Client: The target is the SPX domain of glycerophosphocholine phosphodiesterase GDE1 from Eremothecium gossypii.

Target sequence: MKFGKTFPNHQVPEWAHKYVNYKGLKKQIKEITLVQDALFRQEQGAASQDGPARRRGRESKEQYLGHPEVKKLLAAFFFALDRDIEKVDGFYNMQFMEYDRRLRKLLSSAQLADITSVQRGATGYLHAPLPQYIAYGERERDGLPERYVPPHATDMSEDLAEVLTILLELRSHFRNLKWYGELNKRAFTKIMKKLDKKVGTNQQHSYFQ

Starting minibinder: GISRSLAATALAYRRQNLQVEDLPPEVVREVKATMGRMFPGLFDDPDASDEEFEAKVKRAMRQARGPDARPALQLAVVAIDIHAAARRRRAAQ

A model of the two together, with the target as the first chain:
């Protein structure tokens, strides 16, 4: 029903202060609408005091978008929104870079260098080269599976459970970070939709590229 | 042994935080088949909790020997995700 009520409950708790300030942005939208309503009533009072001077919907609010008071509040809203976007993007990128560095270091120390060397071709796994398979098959044509000995993987057994534990911790962090990004993206989408609905702007397409 | 391309795909999956549903089905089948051959009985309890299956995989890693042990580590995270996804699907029925 109301995104703003459920948004805090879906957050990664340790990062609650790193999320978009949805409540604050929503309050700013309300302030804009109150000014638009006041301007509308001023206009109706000058023309007539009879009949319902109720809101006429989005079209009547659009006519006040050029008013200096409304423009000032809109600028303040977009300034706050841009600050939140920068905060979210900055935290996301900093966390990603740090944990990606940790993953690369773990893979290097566990002698998984072959994985890192193939990373540049990761998108090719559907058509992945099979160099060992092809080369091995050619060598078997000679009747001998020559000299293919996997690199020294034999004495890592006591360390592998520990490496797996660290990999799972990194996975948990990356999943939390992905969720953080997705939830904030939803919040930005919802607040822009609310702005357009309540104020009469048409900004949703500009921000959701 | 485990293909280096499969191992690279599994760790790229881990690094990019992909869901198991984002992997090609043939990669999922190959990971499950490879891990099942290396550790018979690994997938025998489809209703095991995520924690129980994780512990089972960790025990398998502690006991792993030979040239396939380190490559199996690269697949272990994917295997854990395969189990969790299958358990979720069964619970939803």
């Amino acid at each position: 029903m109301k995104f703003g009520k459920t948004f805090p409950n879906h957050q990664v708790p340790e990062w609650a202060h790193k999320y978009v300030n949805y409540k604050g942005l929503k309050k700013q939208i309300k302030e804009i609408t109150l000014v638009q309503d006041a301007l509308f009533r001023q206009e109706q009072g000058a023309a007539s005091q009879d009949g319902p001077a109720r809101r006429r919907g989005r079209e009547s609010k659009e006519q006040y978008l050029g008013h200096p008071e409304v423009k000032k509040l809109l600028a303040a809203f977009f300034f706050a929104l841009d600050r939140d976007i920068e905060k979210v993007d900055g935290f996301y990128n900093m966390q990603f870079m740090e944990y990606d560095r940790r993953l690369r270091k773990l893979l290097s120390s566990a002698q998984l260098a072959d994985i890192t060397s193939v990373q540049r071709g990761a998108t090719g796994y559907l058509h992945a080269p099979l160099p060992q398979y092809i080369a091995y098959g050619e060598r078997e044509r000679d009747g001998l599976p020559e000299r293919y000995v996997p690199p020294h993987a034999t004495d890592m057994s006591e360390d592998l459970a520990e490496v797996l534990t660290i990999l799972l911790e990194l996975r948990s962090h990356f999943r939390n970070l992905k969720w953080y990004g997705e939830l904030n993206k939803r919040a930005f989408t919802k607040i822009m939709k609310k702005l357009d609905k309540k104020v009469g702007t048409n900004q949703q397409h500009s921000y959701f590229q | 042994g485990i293909s280096r391309s499969l191992a690279a795909t599994a760790l790229a999956y881990r690094r990019q935080n992909l869901q198991v549903e984002d992997l090609p089905p043939e990669v999922v089948r190959e990971v499950k088949a490879t891990m099942g051959r290396m550790f018979p009985g690994l997938f025998d309890d489809p209703d095991a909790s995520d924690e129980e299956f994780e512990a089972k995989v960790k025990r398998a890693m502690r006991q792993a020997r030979g040239p396939d042990a380190r490559p199996a580590l690269q697949l272990a995270v994917v295997a854990i995700d395969i189990h969790a996804a299958a358990r979720r699907r069964r619970a939803a029925q």

Consultant: The structures and binding effects here are all model predictions, so experiments might show otherwise.

Client: Does the binder edit R4T leave the target bound more firmly than the starting design does?

Consultant: No, just as firmly in the prediction, so the start remains the parent. In helix 1, R4 forms a salt bridge with target D114. Threonine lies against target V118 and Y125 in a shifted pose, perhaps offsetting the lost charge pair.

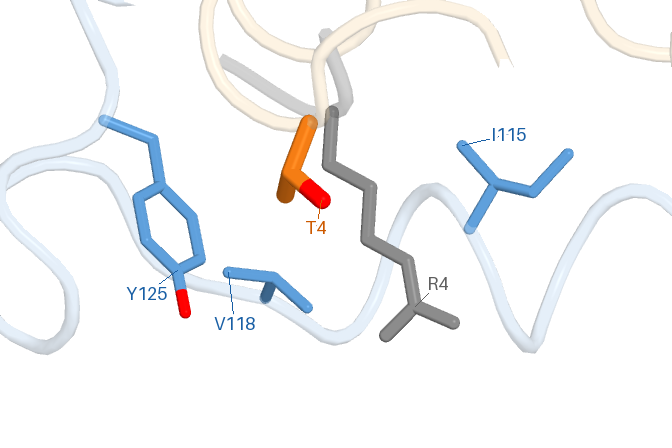
R4T near target I115, V118 and Y125, with the old binder overlaid on the new pose, the old side chain gray, the new orange and target residues blue. In every panel, a dashed line is a polar contact in that particular model; the text counts only contacts that most of the models share.

Client: Following S5R and G66Y, how does the binder compare with the parent?

Consultant: It is predicted to bind worse, and both edits are dropped. S5 in helix 1 only grazes target A128 and P129, while loop residue G66 has no stable partner. The mutant cannot be placed reliably, so contacts offer no explanation.

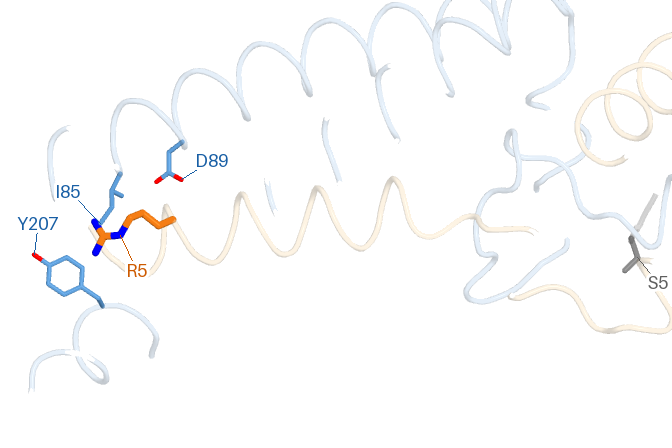
S5R in overlay, with target I85, D89 and Y207.

Client: Do N17G and Q19R bring about stronger binding?

Consultant: Yes, far stronger predicted binding, making this the parent. In the binder's loop, N17 packs against target F174, R175 and K178, whereas glycine hardly reaches them. R19 rests against target R175 despite their like charges, and the binder's L18 backbone gains a hydrogen bond to that arginine. Glycine may let the loop settle better, but neither edit can take sole credit.

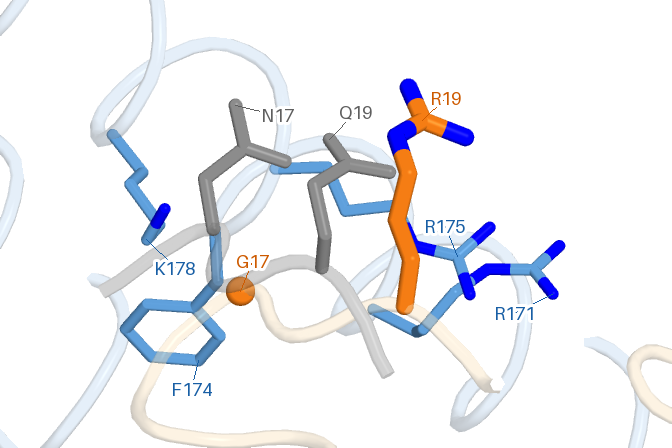
N17G and Q19R, with target R171, F174, R175 and K178.

Client: I'm curious whether L11H holds the target more firmly.

Consultant: Yes, more firmly as modelled, and the edit is kept. This helix 1 position trades contact with target L107 for L103 and I115. The pose shifts, adding a backbone hydrogen bond between binder I2 and target Y148. Histidine's flat, partly polar ring may suit this greasy patch's edge.

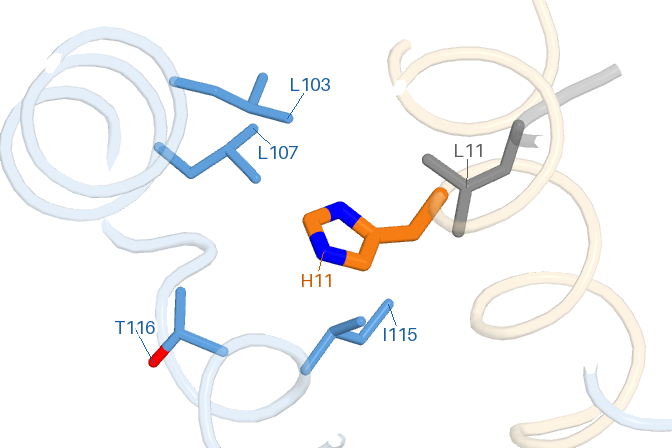
L11H, with target L103, L107, I115 and T116.

Client: How does the binder compare after D22L?

Consultant: It is predicted to bind far worse, so D22 stays. This loop aspartate has no consistent target contact in the parent, and the mutant has no dependable pose. The contacts leave the loss unexplained, though replacing a charge with a greasy group might disturb the loop.

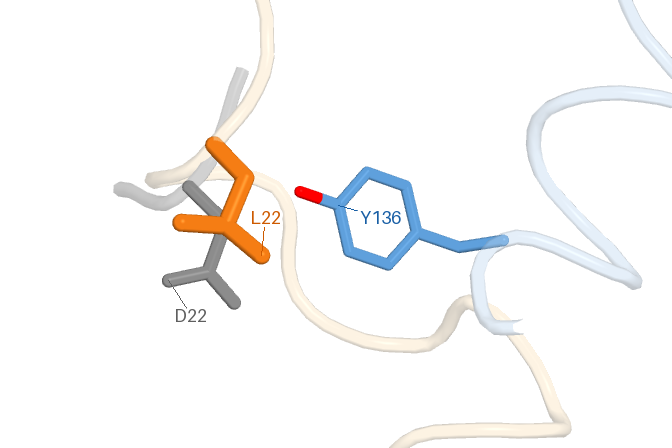
D22L in overlay, with target Y136.

Client: Does R14I strengthen binding?

Consultant: Yes, slightly, by prediction, and this mutant becomes the parent. In helix 1, arginine touches target L167, while isoleucine also reaches L103 and R171. A branched hydrocarbon plausibly suits those leucines and avoids positive charge near R171. Elsewhere, binder R62 gains a salt bridge with target D159, while binder I2 loses its backbone bond.

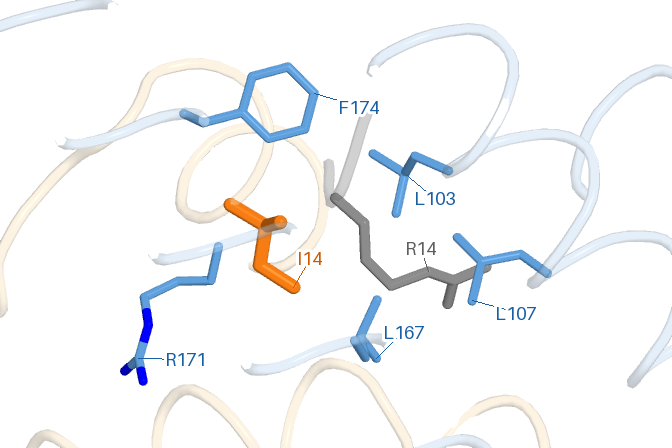
R14I, with target L103, L167 and R171.

Client: Is the target held more firmly with G66A and Q74M?

Consultant: No, the modelled hold is about the same, and the parent stays. Alanine gives loop position 66 a new contact with target M156. In helix 4, methionine meets target L107 just as glutamine does. The R62 salt bridge disappears in the shifted pose, so gains and losses may cancel.

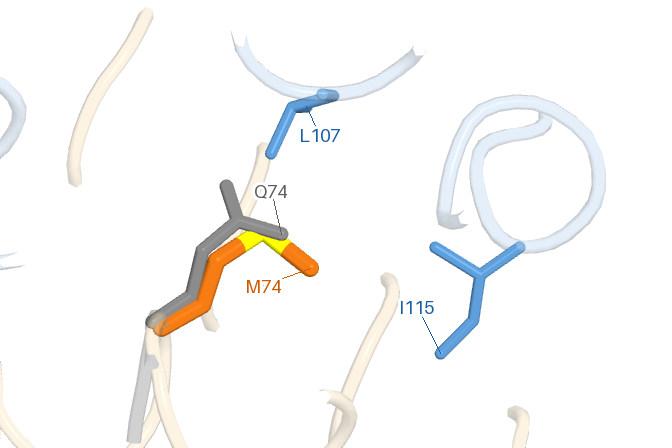
Q74M in overlay, with target L107 and I115.

Client: Following G17F and R62Y, where does the binder stand?

Consultant: Predicted binding is worse, so neither is kept. F17 packs against target R171, F174, R175 and K178, where glycine makes little contact. In helix 3, Y62 exchanges the bridge to target D159 for hydrogen bonds to D155 and S157. Binder Y13 and L18 lose their hydrogen bonds to target R175, which may outweigh the added packing, though either edit could be responsible.

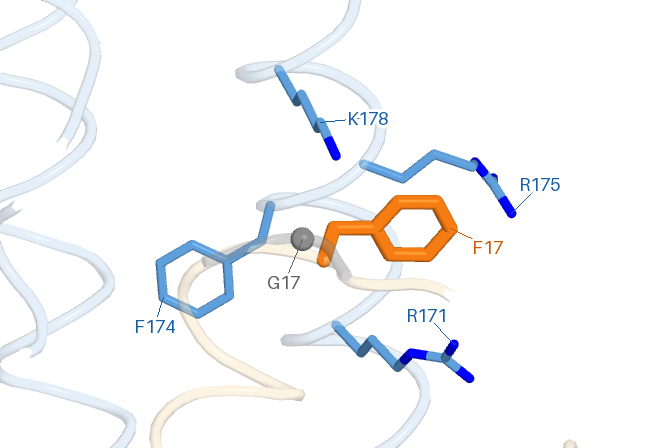
G17F in overlay, with target R171, F174, R175 and K178.

Client: Does L18D produce stronger binding?

Consultant: No, predicted binding matches the parent, which is retained. Aspartate preserves this loop position's backbone hydrogen bond to target R175 and adds a salt bridge with K178. The cost of pulling charges away from water may cancel that attraction.

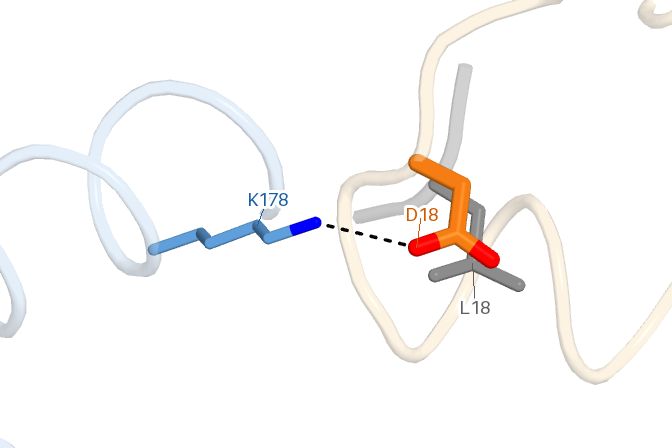
L18D, with target K178.

Client: Would R70G with Q74L tighten the hold?

Consultant: No, it is expected to be just as firm, and the parent stands. In helix 4, R70 hydrogen-bonds to the backbone of target A110 and lies against Q111 and L160, while glycine merely brushes A110 and A113. L74 keeps the contact with target L107 and adds Y133. New contacts from the binder's N-terminus may also compensate.

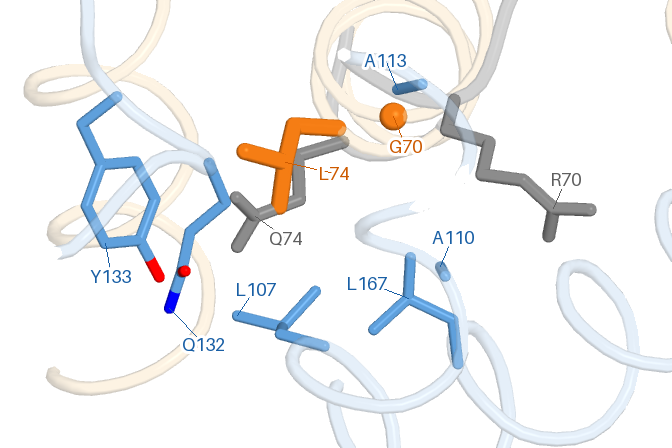
R70G and Q74L in overlay, with target L107, A110, A113 and Y133.

Client: How does the mutant with I14V and K58A compare?

Consultant: It binds comparably in the prediction and is set aside. The shorter V14 still meets target L103 and R171 but loses L167. In helix 3, A58 gives up lysine's hydrogen bond to target T165 and most of its packing. Binder A8 and H11 gain contact with target I115, possibly making up the difference.

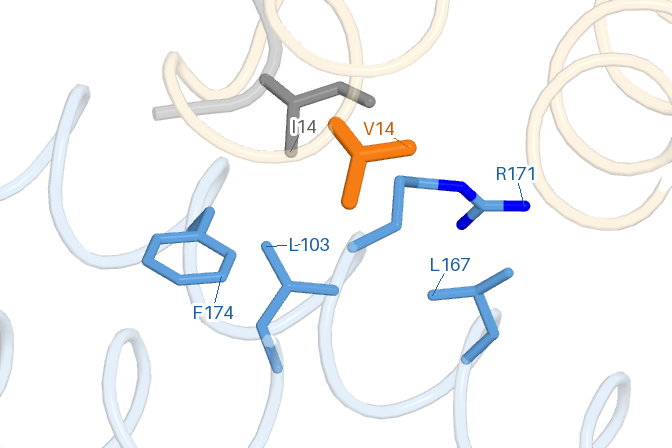
I14V, with target L103, L167, R171 and F174.

Client: Do R19D and V77S make binding stronger?

Consultant: No, computed binding is level with the parent, so neither carries forward. D19 turns a like-charge pairing with target R175 into a salt bridge. In helix 4, serine keeps valine's contact with target L167 but loses L168 and R171. Binder Y13, L18 and D81 also lose their links to target R175. One edit could be masking the other.

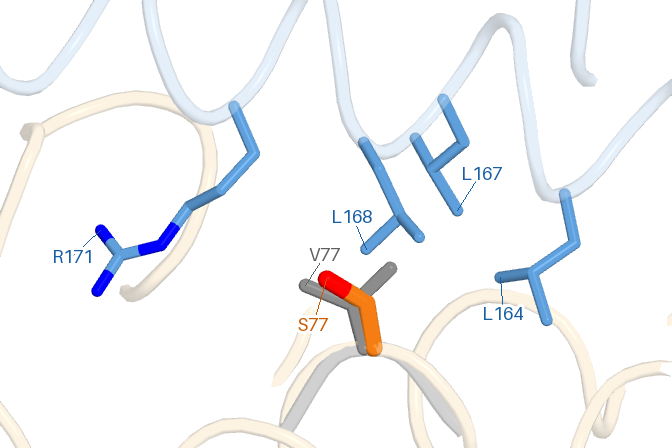
V77S in overlay, with target L164, L167, L168 and R171.

Client: Does R70P leave the target more firmly bound?

Consultant: No, just as firmly by prediction, so R70 stays. Proline loses the hydrogen bond to target A110 and sits against Q111 and D114. Together with the glycine mutant, this suggests that arginine is dispensable here.

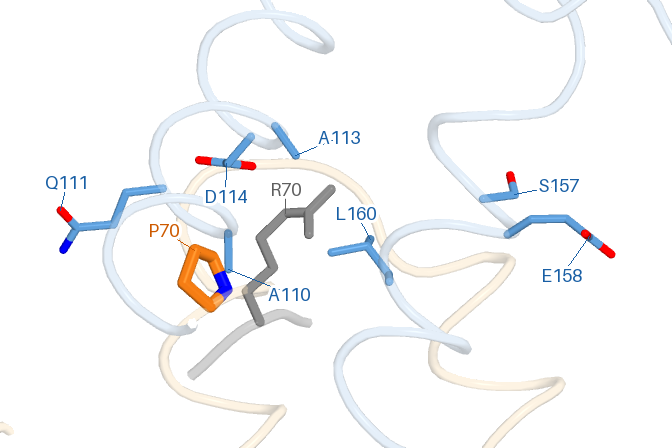
R70P, with target A110, Q111, D114 and L160.

Client: After R62M, how does binding compare?

Consultant: It is predicted to be comparable, leaving the parent unchanged. Methionine keeps arginine's packing against target A161 but cannot pair with D159. That salt bridge seems to add little, although the shifted pose may hide a cost.

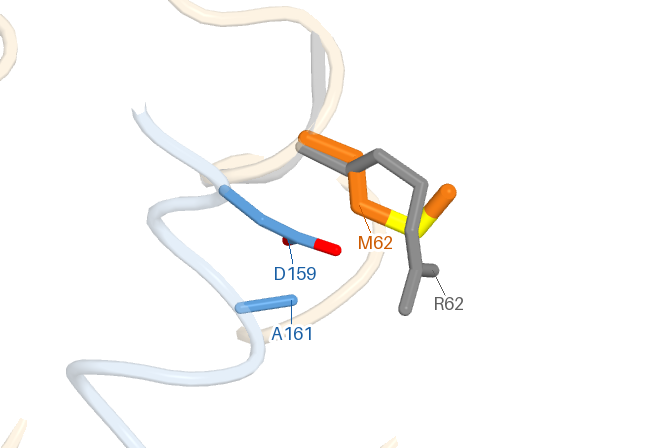
R62M in overlay, with target D159 and A161.

Client: Does G17W bring about stronger binding?

Consultant: No, predicted binding weakens greatly, and glycine stays. Tryptophan packs against target R175 and K178, which glycine only skims, but binder Y13 and L18 lose their hydrogen bonds to R175. The phenylalanine mutant loses the same bonds, suggesting that bulk here pushes the loop out of a favorable arrangement.

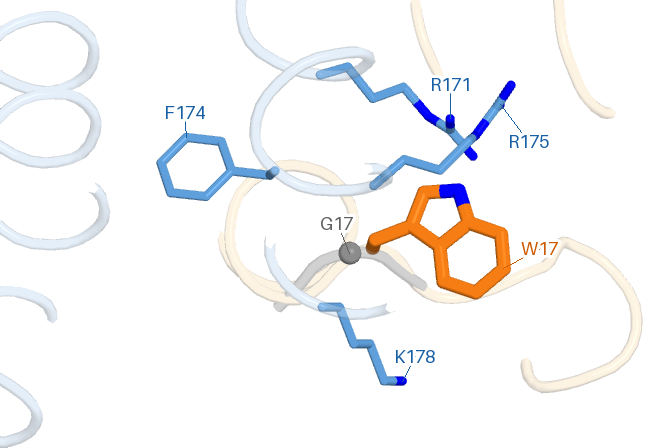
G17W in overlay, with target R171, F174, R175 and K178.

Client: Which design is best overall?

Consultant: The one carrying L11H, R14I, N17G and Q19R. It is predicted to bind far better than the start, with a confidently modelled interface.

Its sequence: GISRSLAATAHAYIRQGLRVEDLPPEVVREVKATMGRMFPGLFDDPDASDEEFEAKVKRAMRQARGPDARPALQLAVVAIDIHAAARRRRAAQ

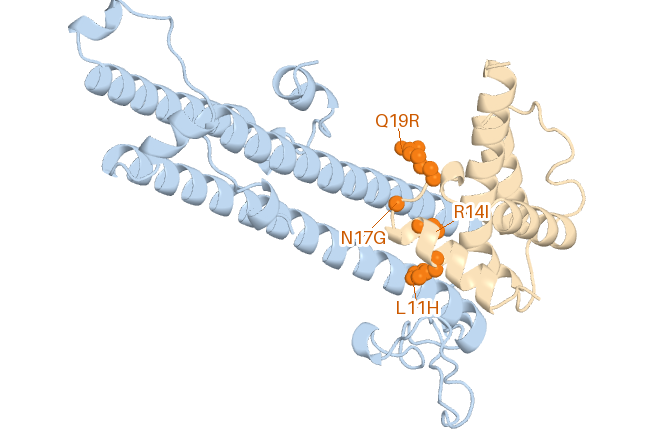
The whole final complex, with the target pale blue, the binder pale orange and side chains that differ from the start as orange spheres.

Client: What does this target want from a binder?

Consultant: The predictions favor hydrophobic packing bordered by polar contacts. Binder I14 meets target L103 and L167, with H11 also against L103. Binder M61, L73, A76, V77 and I80 cover the helical face running from target L160 to L168. Around these, binder R15 pairs with target D100, binder D81 with target R171 and R175, and, in the final design, binder D22 with target K178. Most of these are never edited alone, so their importance is inferred from the structure.

The favored loop has glycine at 17 and aspartate at 22, with binder Y13 and the backbone at 18 hydrogen-bonded to target R175. Binder positions 18, 62 and 70 tolerate other side chains. The predictions argue against a bulky aromatic at 17, leucine at 22 and the pairing of S5R with G66Y, and against assuming that an extra contact or salt bridge means tighter binding.